A surface that intersperses nonpolar side chains with charges of both signs poses a problem for any binder: covering the former risks stripping water from the latter. The site considered here, on a methyl-accepting chemotaxis protein from Gammaproteobacteria, had this mixed character, and the binder was a nanobody. All structures and binding effects below are computed estimates that only experiment could confirm.

Target sequence: MTLEDLFDRNYRAQPGTNPIRYNTRFDRYADEVLPAIQEPLLARSEALVYAIATTPDGYVPTHNRAFSQPPVGDPEIDKVKSRSKRLFNDRTGARCGSHERKVLLQTYSRDTGELMHDLSVPIMVGGRHWGGLRLGYRPEP

Starting nanobody: QVQLVESGGGLVQAGGSLRLSCAASGSISRPYLSGWYRQAPGKQRELVAAIEILGTIVYADSVKGRFTLSRDNAKNTVYLQMNSLKPEDTAVYYCNVISIREYWGQGTQVTVSS

Structure prediction before any mutation:
Amino acid sequence: MTLEDLFDRNYRAQPGTNPIRYNTRFDRYADEVLPAIQEPLLARSEALVYAIATTPDGYVPTHNRAFSQPPVGDPEIDKVKSRSKRLFNDRTGARCGSHERKVLLQTYSRDTGELMHDLSVPIMVGGRHWGGLRLGYRPEP
Amino acid sequence: QVQLVESGGGLVQAGGSLRLSCAASGSISRPYLSGWYRQAPGKQRELVAAIEILGTIVYADSVKGRFTLSRDNAKNTVYLQMNSLKPEDTAVYYCNVISIREYWGQGTQVTVSS
């Protein structure tokens, strides 16, 4: 897998999926590497709901294991359980991947309606901005 | 070791009701997804209902309006209220919790007679 593969931004839709899933040239590498980074981060704090890498366009190649279930063909189920290989390109999602600040904190409503805090940091690969790491958690009551 | 303990299965006539319970023997940290699957003889296991850690509930189309999933966090228990049961609901029902680890119950038989 080359550095050019890792920076592939030509998101190819998977036909017939709803919500629409995509593929890139780095998907397999991401699936092999990201869980070992993302899952320990997720485990470090009881407050965290997700810890995921995203491209500047909001593409999440490998979501956390709990939300990376294979699609079953029911959009309502898949929206919740099958969240890998999706573009989360709302304003919050796009900012998480595209910003180059040390840290960005946002409060937003998820596609499922819940209020969330999202803390994100840039991911740099070989000095190039690849995207961001998103850490999602519930606002304290 | 935390175990999932299922109860409430059994034999019921079509149109009847059952309530399944799934209790964890200890605390499960960050139950990202909790719910029920079922498997009829000769068929693949399928999702029946799930509740996500933030409270979103999803149902299989075949059970919408008839089944209700709920969670009691204080008791570490997930319930499936099954109303208007049909013979096609006959299956082994499995409790499932996905956290840092994935937990499965041993299954409870639900049989709906016509």

Numbering runs sequentially along each chain and follows no antibody scheme. At the start, the binder's CDR1 lay against the target's L42, A43, A66 and F67. CDR2 stretched from the target's helical I77 and V80 to its strand residues V49, E114 and M116, while CDR3 touched A43 and A66. All mutations were in the binder, and each design was built on and compared with the best so far, called the template.

V58I appeared inconsequential for predicted binding. This CDR2 valine rested against the target's I77 and V80, and isoleucine kept both partners while also reaching K81. The helix evidently accommodated an extra methylene without rewarding it, and valine stayed.

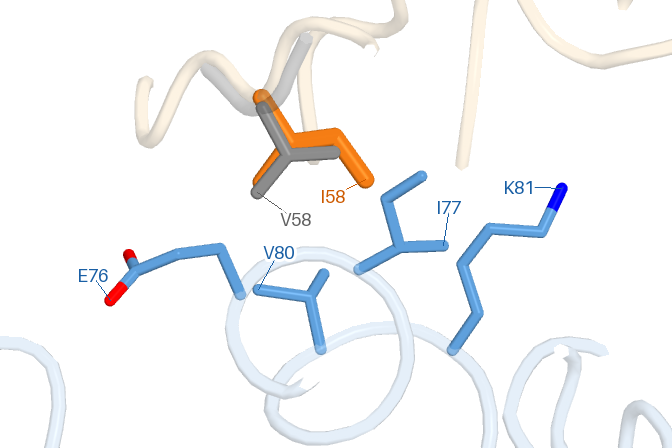
V58I beside the target's I77, V80 and K81, with the old side chain in gray, the new one in orange and target residues in blue. Each close-up shows one of several predicted models, with close polar atoms joined by dashes; the text follows the consensus of the predictions, so the two can differ.

With R30Y+Y59I, the binder was predicted to grip the target far worse, and no reliable pose emerged. R30, in CDR1, had hydrogen-bonded to the target's backbone at L42, A43 and S45, whereas Y59, in CDR2, only grazed D74 and I77. Tyrosine cannot reproduce arginine's array of donors, making R30Y the likelier cause, although the pair was not separated.

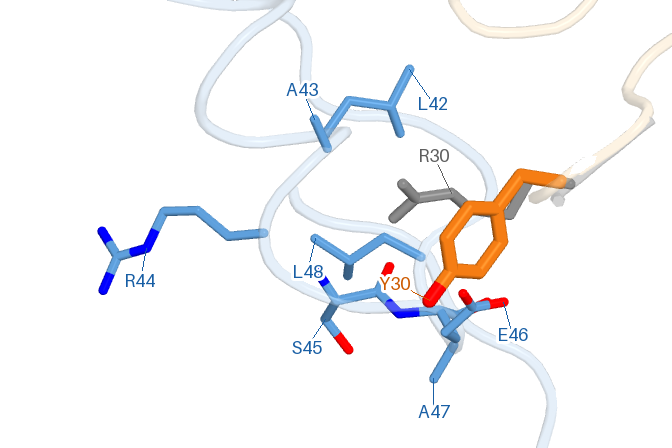
R30Y, overlaid on the template's pose, near target residues L42 to L48.

When it came to L33M+L54Y, modelled binding became much worse, without a dependable pose. L33, in CDR1, had lain against the target's F67 and K81. L54, in CDR2, had sat among the target's V49, E114, M116 and R138, where a rigid aromatic ring may have been hard to fit. The template remained the starting sequence.

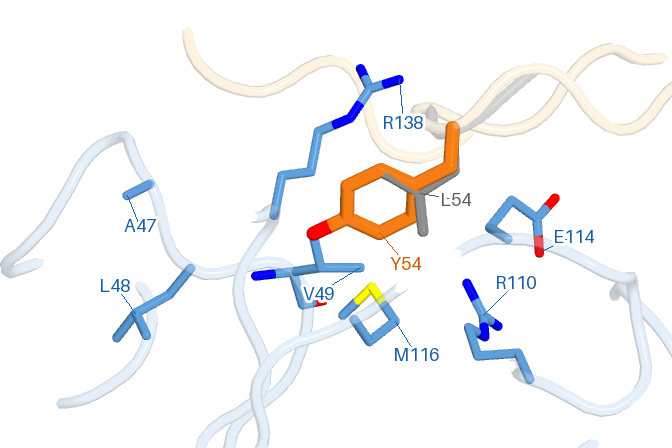
L54Y, overlaid on the template's pose, among the target's V49, E114, M116 and R138.

L33M+I53L+T56I appeared beneficial to predicted binding and became the template. M33 retained the target's F67 and K81 and added A66. In CDR2, L53 settled against the target's V49, which isoleucine had only brushed, and I56 exchanged threonine's hydrogen bond to the target's E114 for contact with T112. The binder's I100 also gained a backbone hydrogen bond to the target's R65, while its E52 lost touch with F67. Broader nonpolar contact may have outweighed the losses, though no single mutation could be credited. The acceptance of L33M here pointed to L54Y in the preceding design.

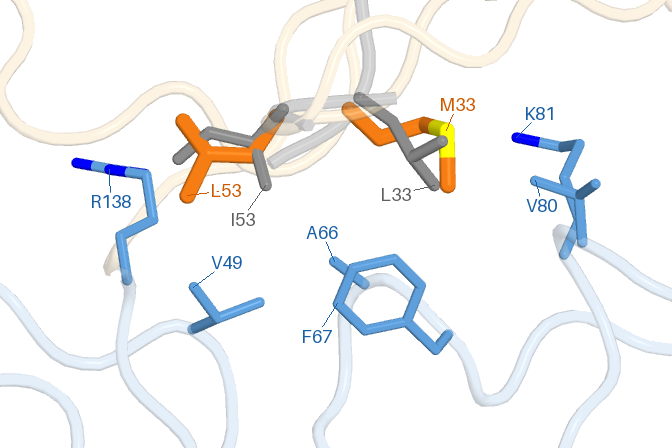
L33M and I53L with the target's V49, A66, F67 and K81.

With A50W, the binder's computed grip was far worse, and it could not be placed with confidence. A50, at the beginning of CDR2, had made only slight contact with the target's K81. Whatever space lay between them was probably too small for an indole ring.

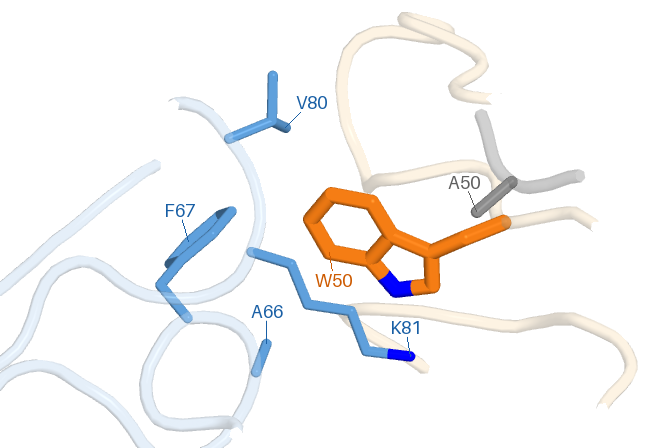
A50W near the target's F67, V80 and K81.

For R30K+Y32L+I98V, predicted binding fell sharply and the pose became uncertain. Lysine preserved the charge of R30 but not the flat guanidinium group suited to bridging the target's backbone carbonyls. The other mutations shrank Y32 in CDR1, which had covered the target's L42, A66 and F67, and I98 in CDR3, which had met A66. Any of these changes could have contributed.

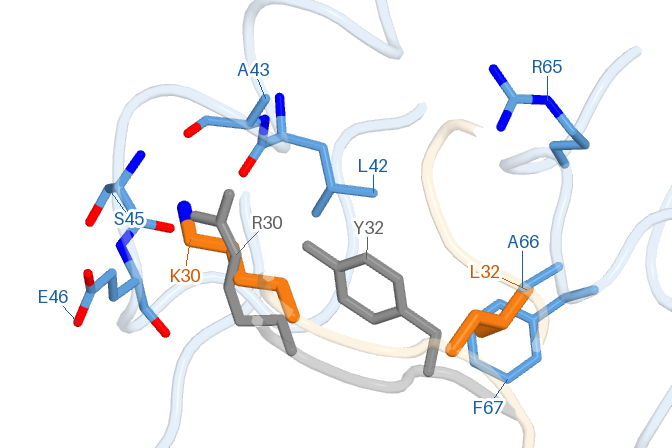
Y32L and R30K, overlaid on the template's pose, near the target's L42, A43, S45, A66 and F67.

R30F appeared severely detrimental to modelled binding, leaving no credible pose. This design isolated position 30. Phenylalanine offered surface to the target's A43 and E46 but no side-chain donor for the backbone of L42, A43 and S45. The arginine's hydrogen bonds thus seemed to anchor CDR1 in a way that bulk could not.

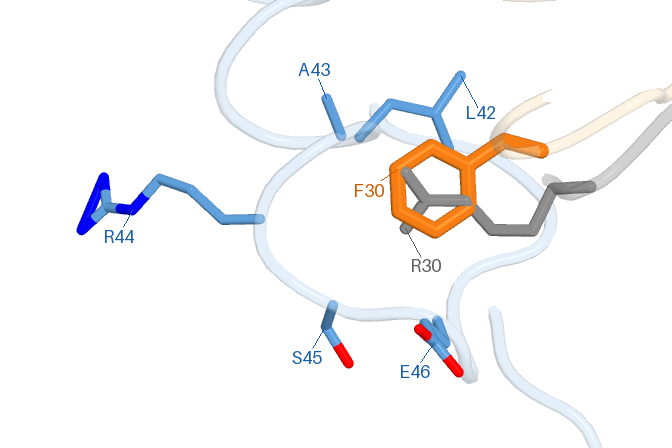
R30F, overlaid on the template's pose, beside target residues L42 to E46.

With R30M+L54Y, the binder was expected to hold the target far less well, and its position was again unresolved. Methionine is long and flexible like arginine but could not supply its hydrogen bonds to the target's backbone. Tyrosine replaced a leucine now bordered by the target's V49, R110, M116 and R138. Because losing R30 could suffice, this design said little more about L54Y.

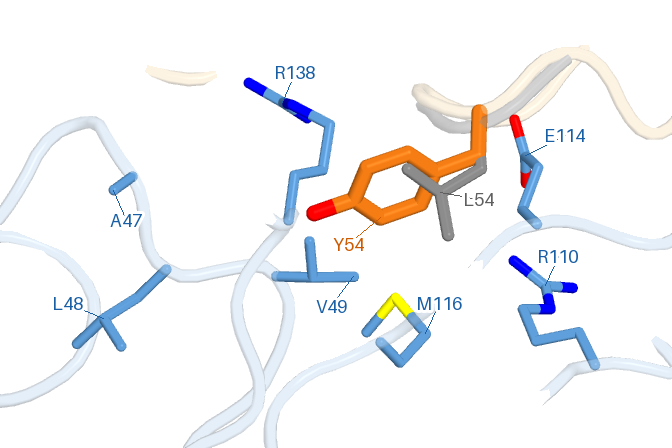
L54Y, overlaid on the template's pose, near the target's V49, R110, M116 and R138.

As for L54M+I100V, predicted binding improved, and both mutations entered the template. M54 kept the target's V49, M116 and R138 and touched E114 in place of R110. An unbranched, pliable chain plausibly conformed well to this mixture of nonpolar groups and the stems of charged residues. In CDR3, V100 gave up contact with the target's A43 but preserved the backbone hydrogen bond to R65. The two contributions were not separated.

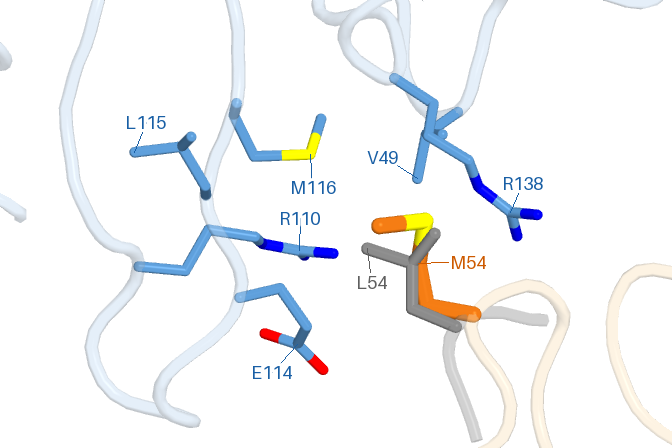
L54M among the target's V49, E114, M116 and R138.

M54Q appeared strongly detrimental to predicted binding, and no trustworthy pose remained. Glutamine has roughly methionine's reach, and its amide might seem suited to the target's E114 and R138. The result suggested instead that nonpolar contact with V49 and M116 mattered more, and that the amide could not repay the cost of shedding its water.

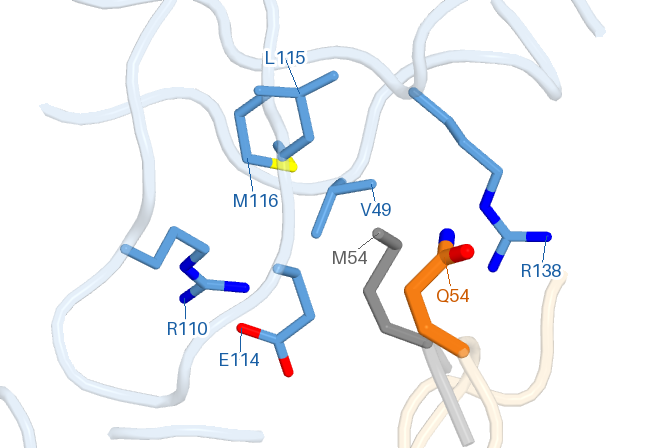
M54Q, overlaid on the template's pose, near the target's V49, E114, M116 and R138.

With E52D+V58T, the modelled grip was much poorer, and the binder found no secure placement. E52, in CDR2, had touched the target's V80 and lain near the like charge of E114; aspartate shortened it without removing the charge. Threonine kept the shape of V58 but brought a hydroxyl to the target's nonpolar I77 and V80. This design alone could not apportion the loss.

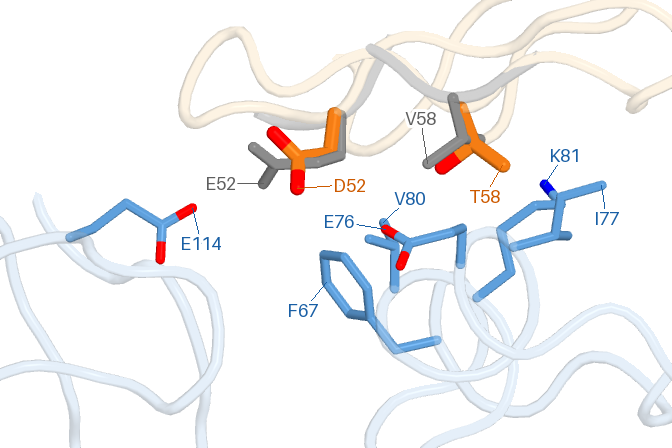
V58T and E52D, overlaid on the template's pose, near the target's F67, I77, V80 and E114.

In the case of Y32D+A50I+I98V, computed binding worsened greatly, and the binder adopted a different pose. D32 left the target's L42 and A66, kept F67, met V49 and formed a salt bridge with R138. I50 reached the target's V80, and V98 moved from A66 to F67. These new contacts belonged to a less favorable arrangement, perhaps brought about by loss of the aromatic ring or crowding at position 50.

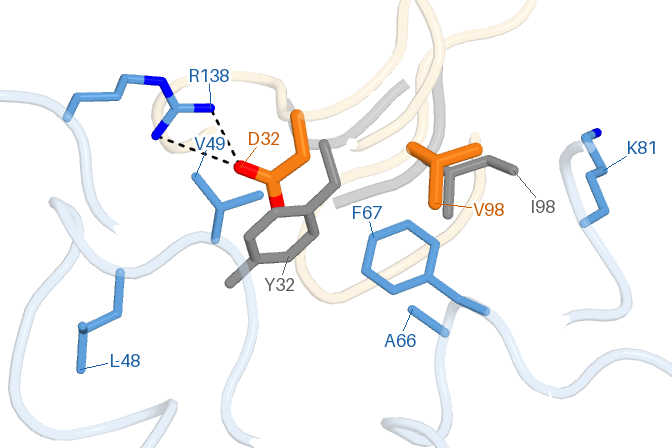
Y32D and I98V near the target's V49, A66, F67 and R138, with the template overlaid on this design's pose.

A50L appeared highly detrimental to predicted binding. Leucine made fuller contact with the target's K81, and the binder's M33 and I56 picked up V80 and T112, respectively. However, the binder's framework L47 lost the target's K81, L53 lost V49, and V58 lost V80. A bulky nonpolar group here seemed to displace neighbors from more useful contacts.

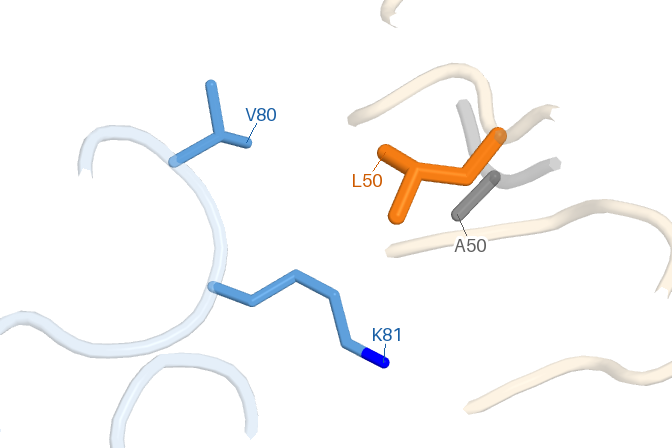
A50L beside the target's V80 and K81.

With L53Q+I56N+V58M, the binder was predicted to grip far more weakly and had no well-defined pose. L53 had rested on the target's V49, with a backbone hydrogen bond to R138, while I56 lay along E114 and V58 against I77 and V80. Introducing amides and a longer chain probably disrupted this nonpolar face of CDR2, though the individual effects remained unknown.

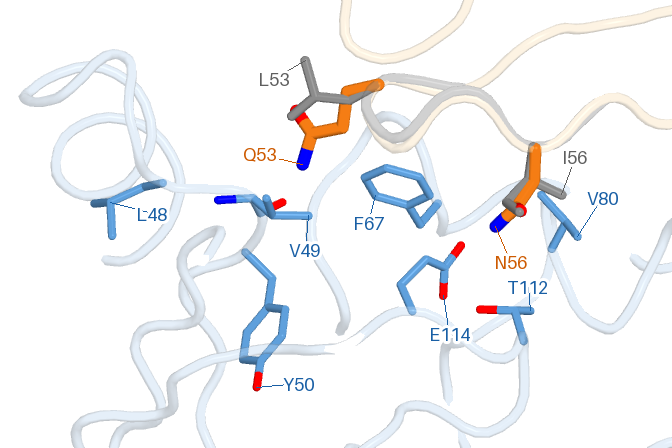
L53Q and I56N, overlaid on the template's pose, near the target's V49, F67, T112 and E114.

When it came to E52D alone, modelled binding improved, and the mutation was carried forward. Aspartate touched the target's F67 instead of V80 but remained close to E114, so relief of charge repulsion was not an evident explanation. The binder's L53 also gained the target's F67 and its S99 gained a backbone hydrogen bond to R65, while Y32 lost F67. The shorter side chain may have let the loops settle more closely. In retrospect, V58T was the likely liability in E52D+V58T.

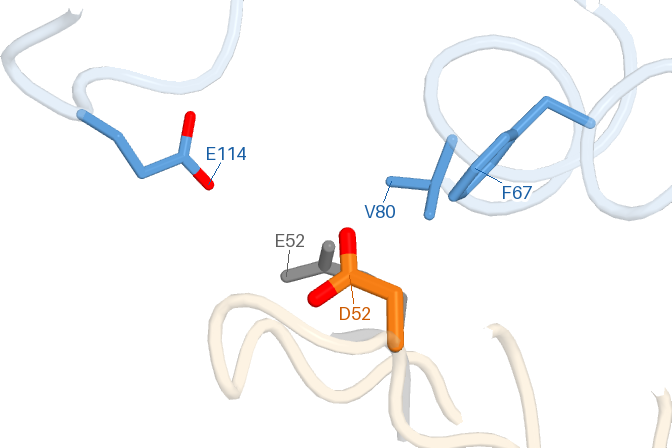
E52D with the target's F67, V80 and E114.

A50D appeared to make little difference to predicted binding. Aspartate formed a salt bridge with the target's K81, and the binder's framework Y37 hydrogen-bonded to the same lysine. The binder's I56 gained the target's V80, and D52 no longer lay near E114. The cost of desolvating the charges may have cancelled these gains, and alanine was retained. Since aspartate approaches leucine in size, tolerance here seemed to depend on chemistry as well as volume.

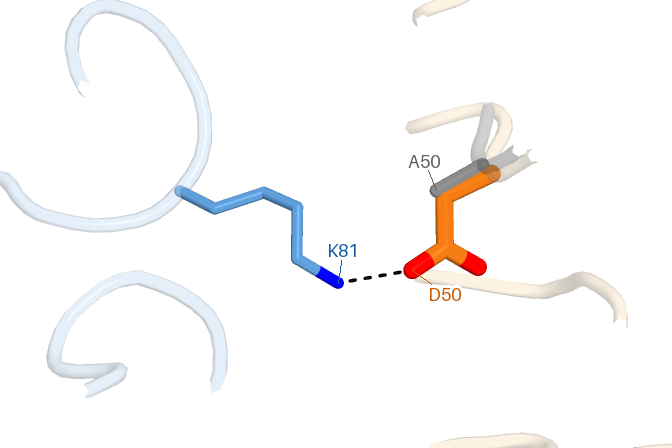
A50D beside the target's K81.

The best design therefore carried L33M+E52D+I53L+L54M+T56I+I100V. It was predicted to bind far better than the starting nanobody, with a confidently modelled interface.

Final nanobody: QVQLVESGGGLVQAGGSLRLSCAASGSISRPYMSGWYRQAPGKQRELVAAIDLMGIIVYADSVKGRFTLSRDNAKNTVYLQMNSLKPEDTAVYYCNVISVREYWGQGTQVTVSS

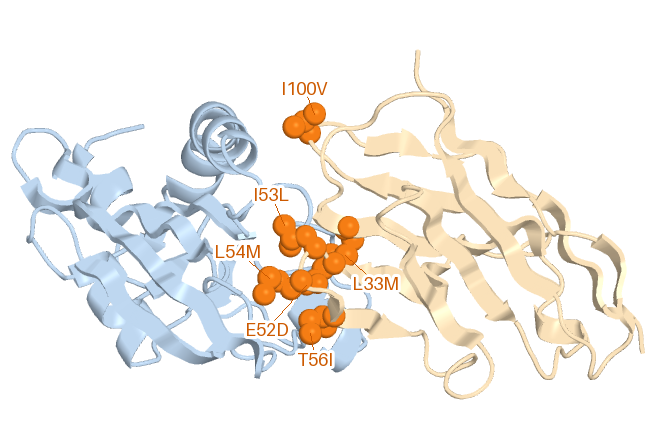
The final complex, with the target in pale blue, the binder in pale orange and side chains that differ from the start as orange spheres.

Taken together, the predictions favored arginine at binder position 30, donating hydrogen bonds to the target's backbone, finally at E46 and L48. They also favored broad nonpolar coverage: Y32 and M33 across the target's L42, A66, F67 and K81, L53 against V49 and F67, and a flexible aliphatic residue at 54 against V49 and M116. I56 lay along the target's E114, and either valine or isoleucine at 58 suited I77 and V80. Aspartate was preferred to glutamate at 52, and alanine sufficed at 50. The binder's S99 and V100 held the target's R65 through backbone hydrogen bonds, while its framework L47 met I77 and K81 and its K64 paired with E76, supporting contacts whose importance was not isolated.

The predictions disfavored replacing R30, placing bulky nonpolar groups at 50 and putting glutamine at 54. Less certainly, since they arose only in combinations, they disfavored tyrosine at 54, threonine at 58, amides at 53 and 56, and removal of the ring at 32. Despite the target's many charges, a new salt bridge was not in itself enough to improve computed binding.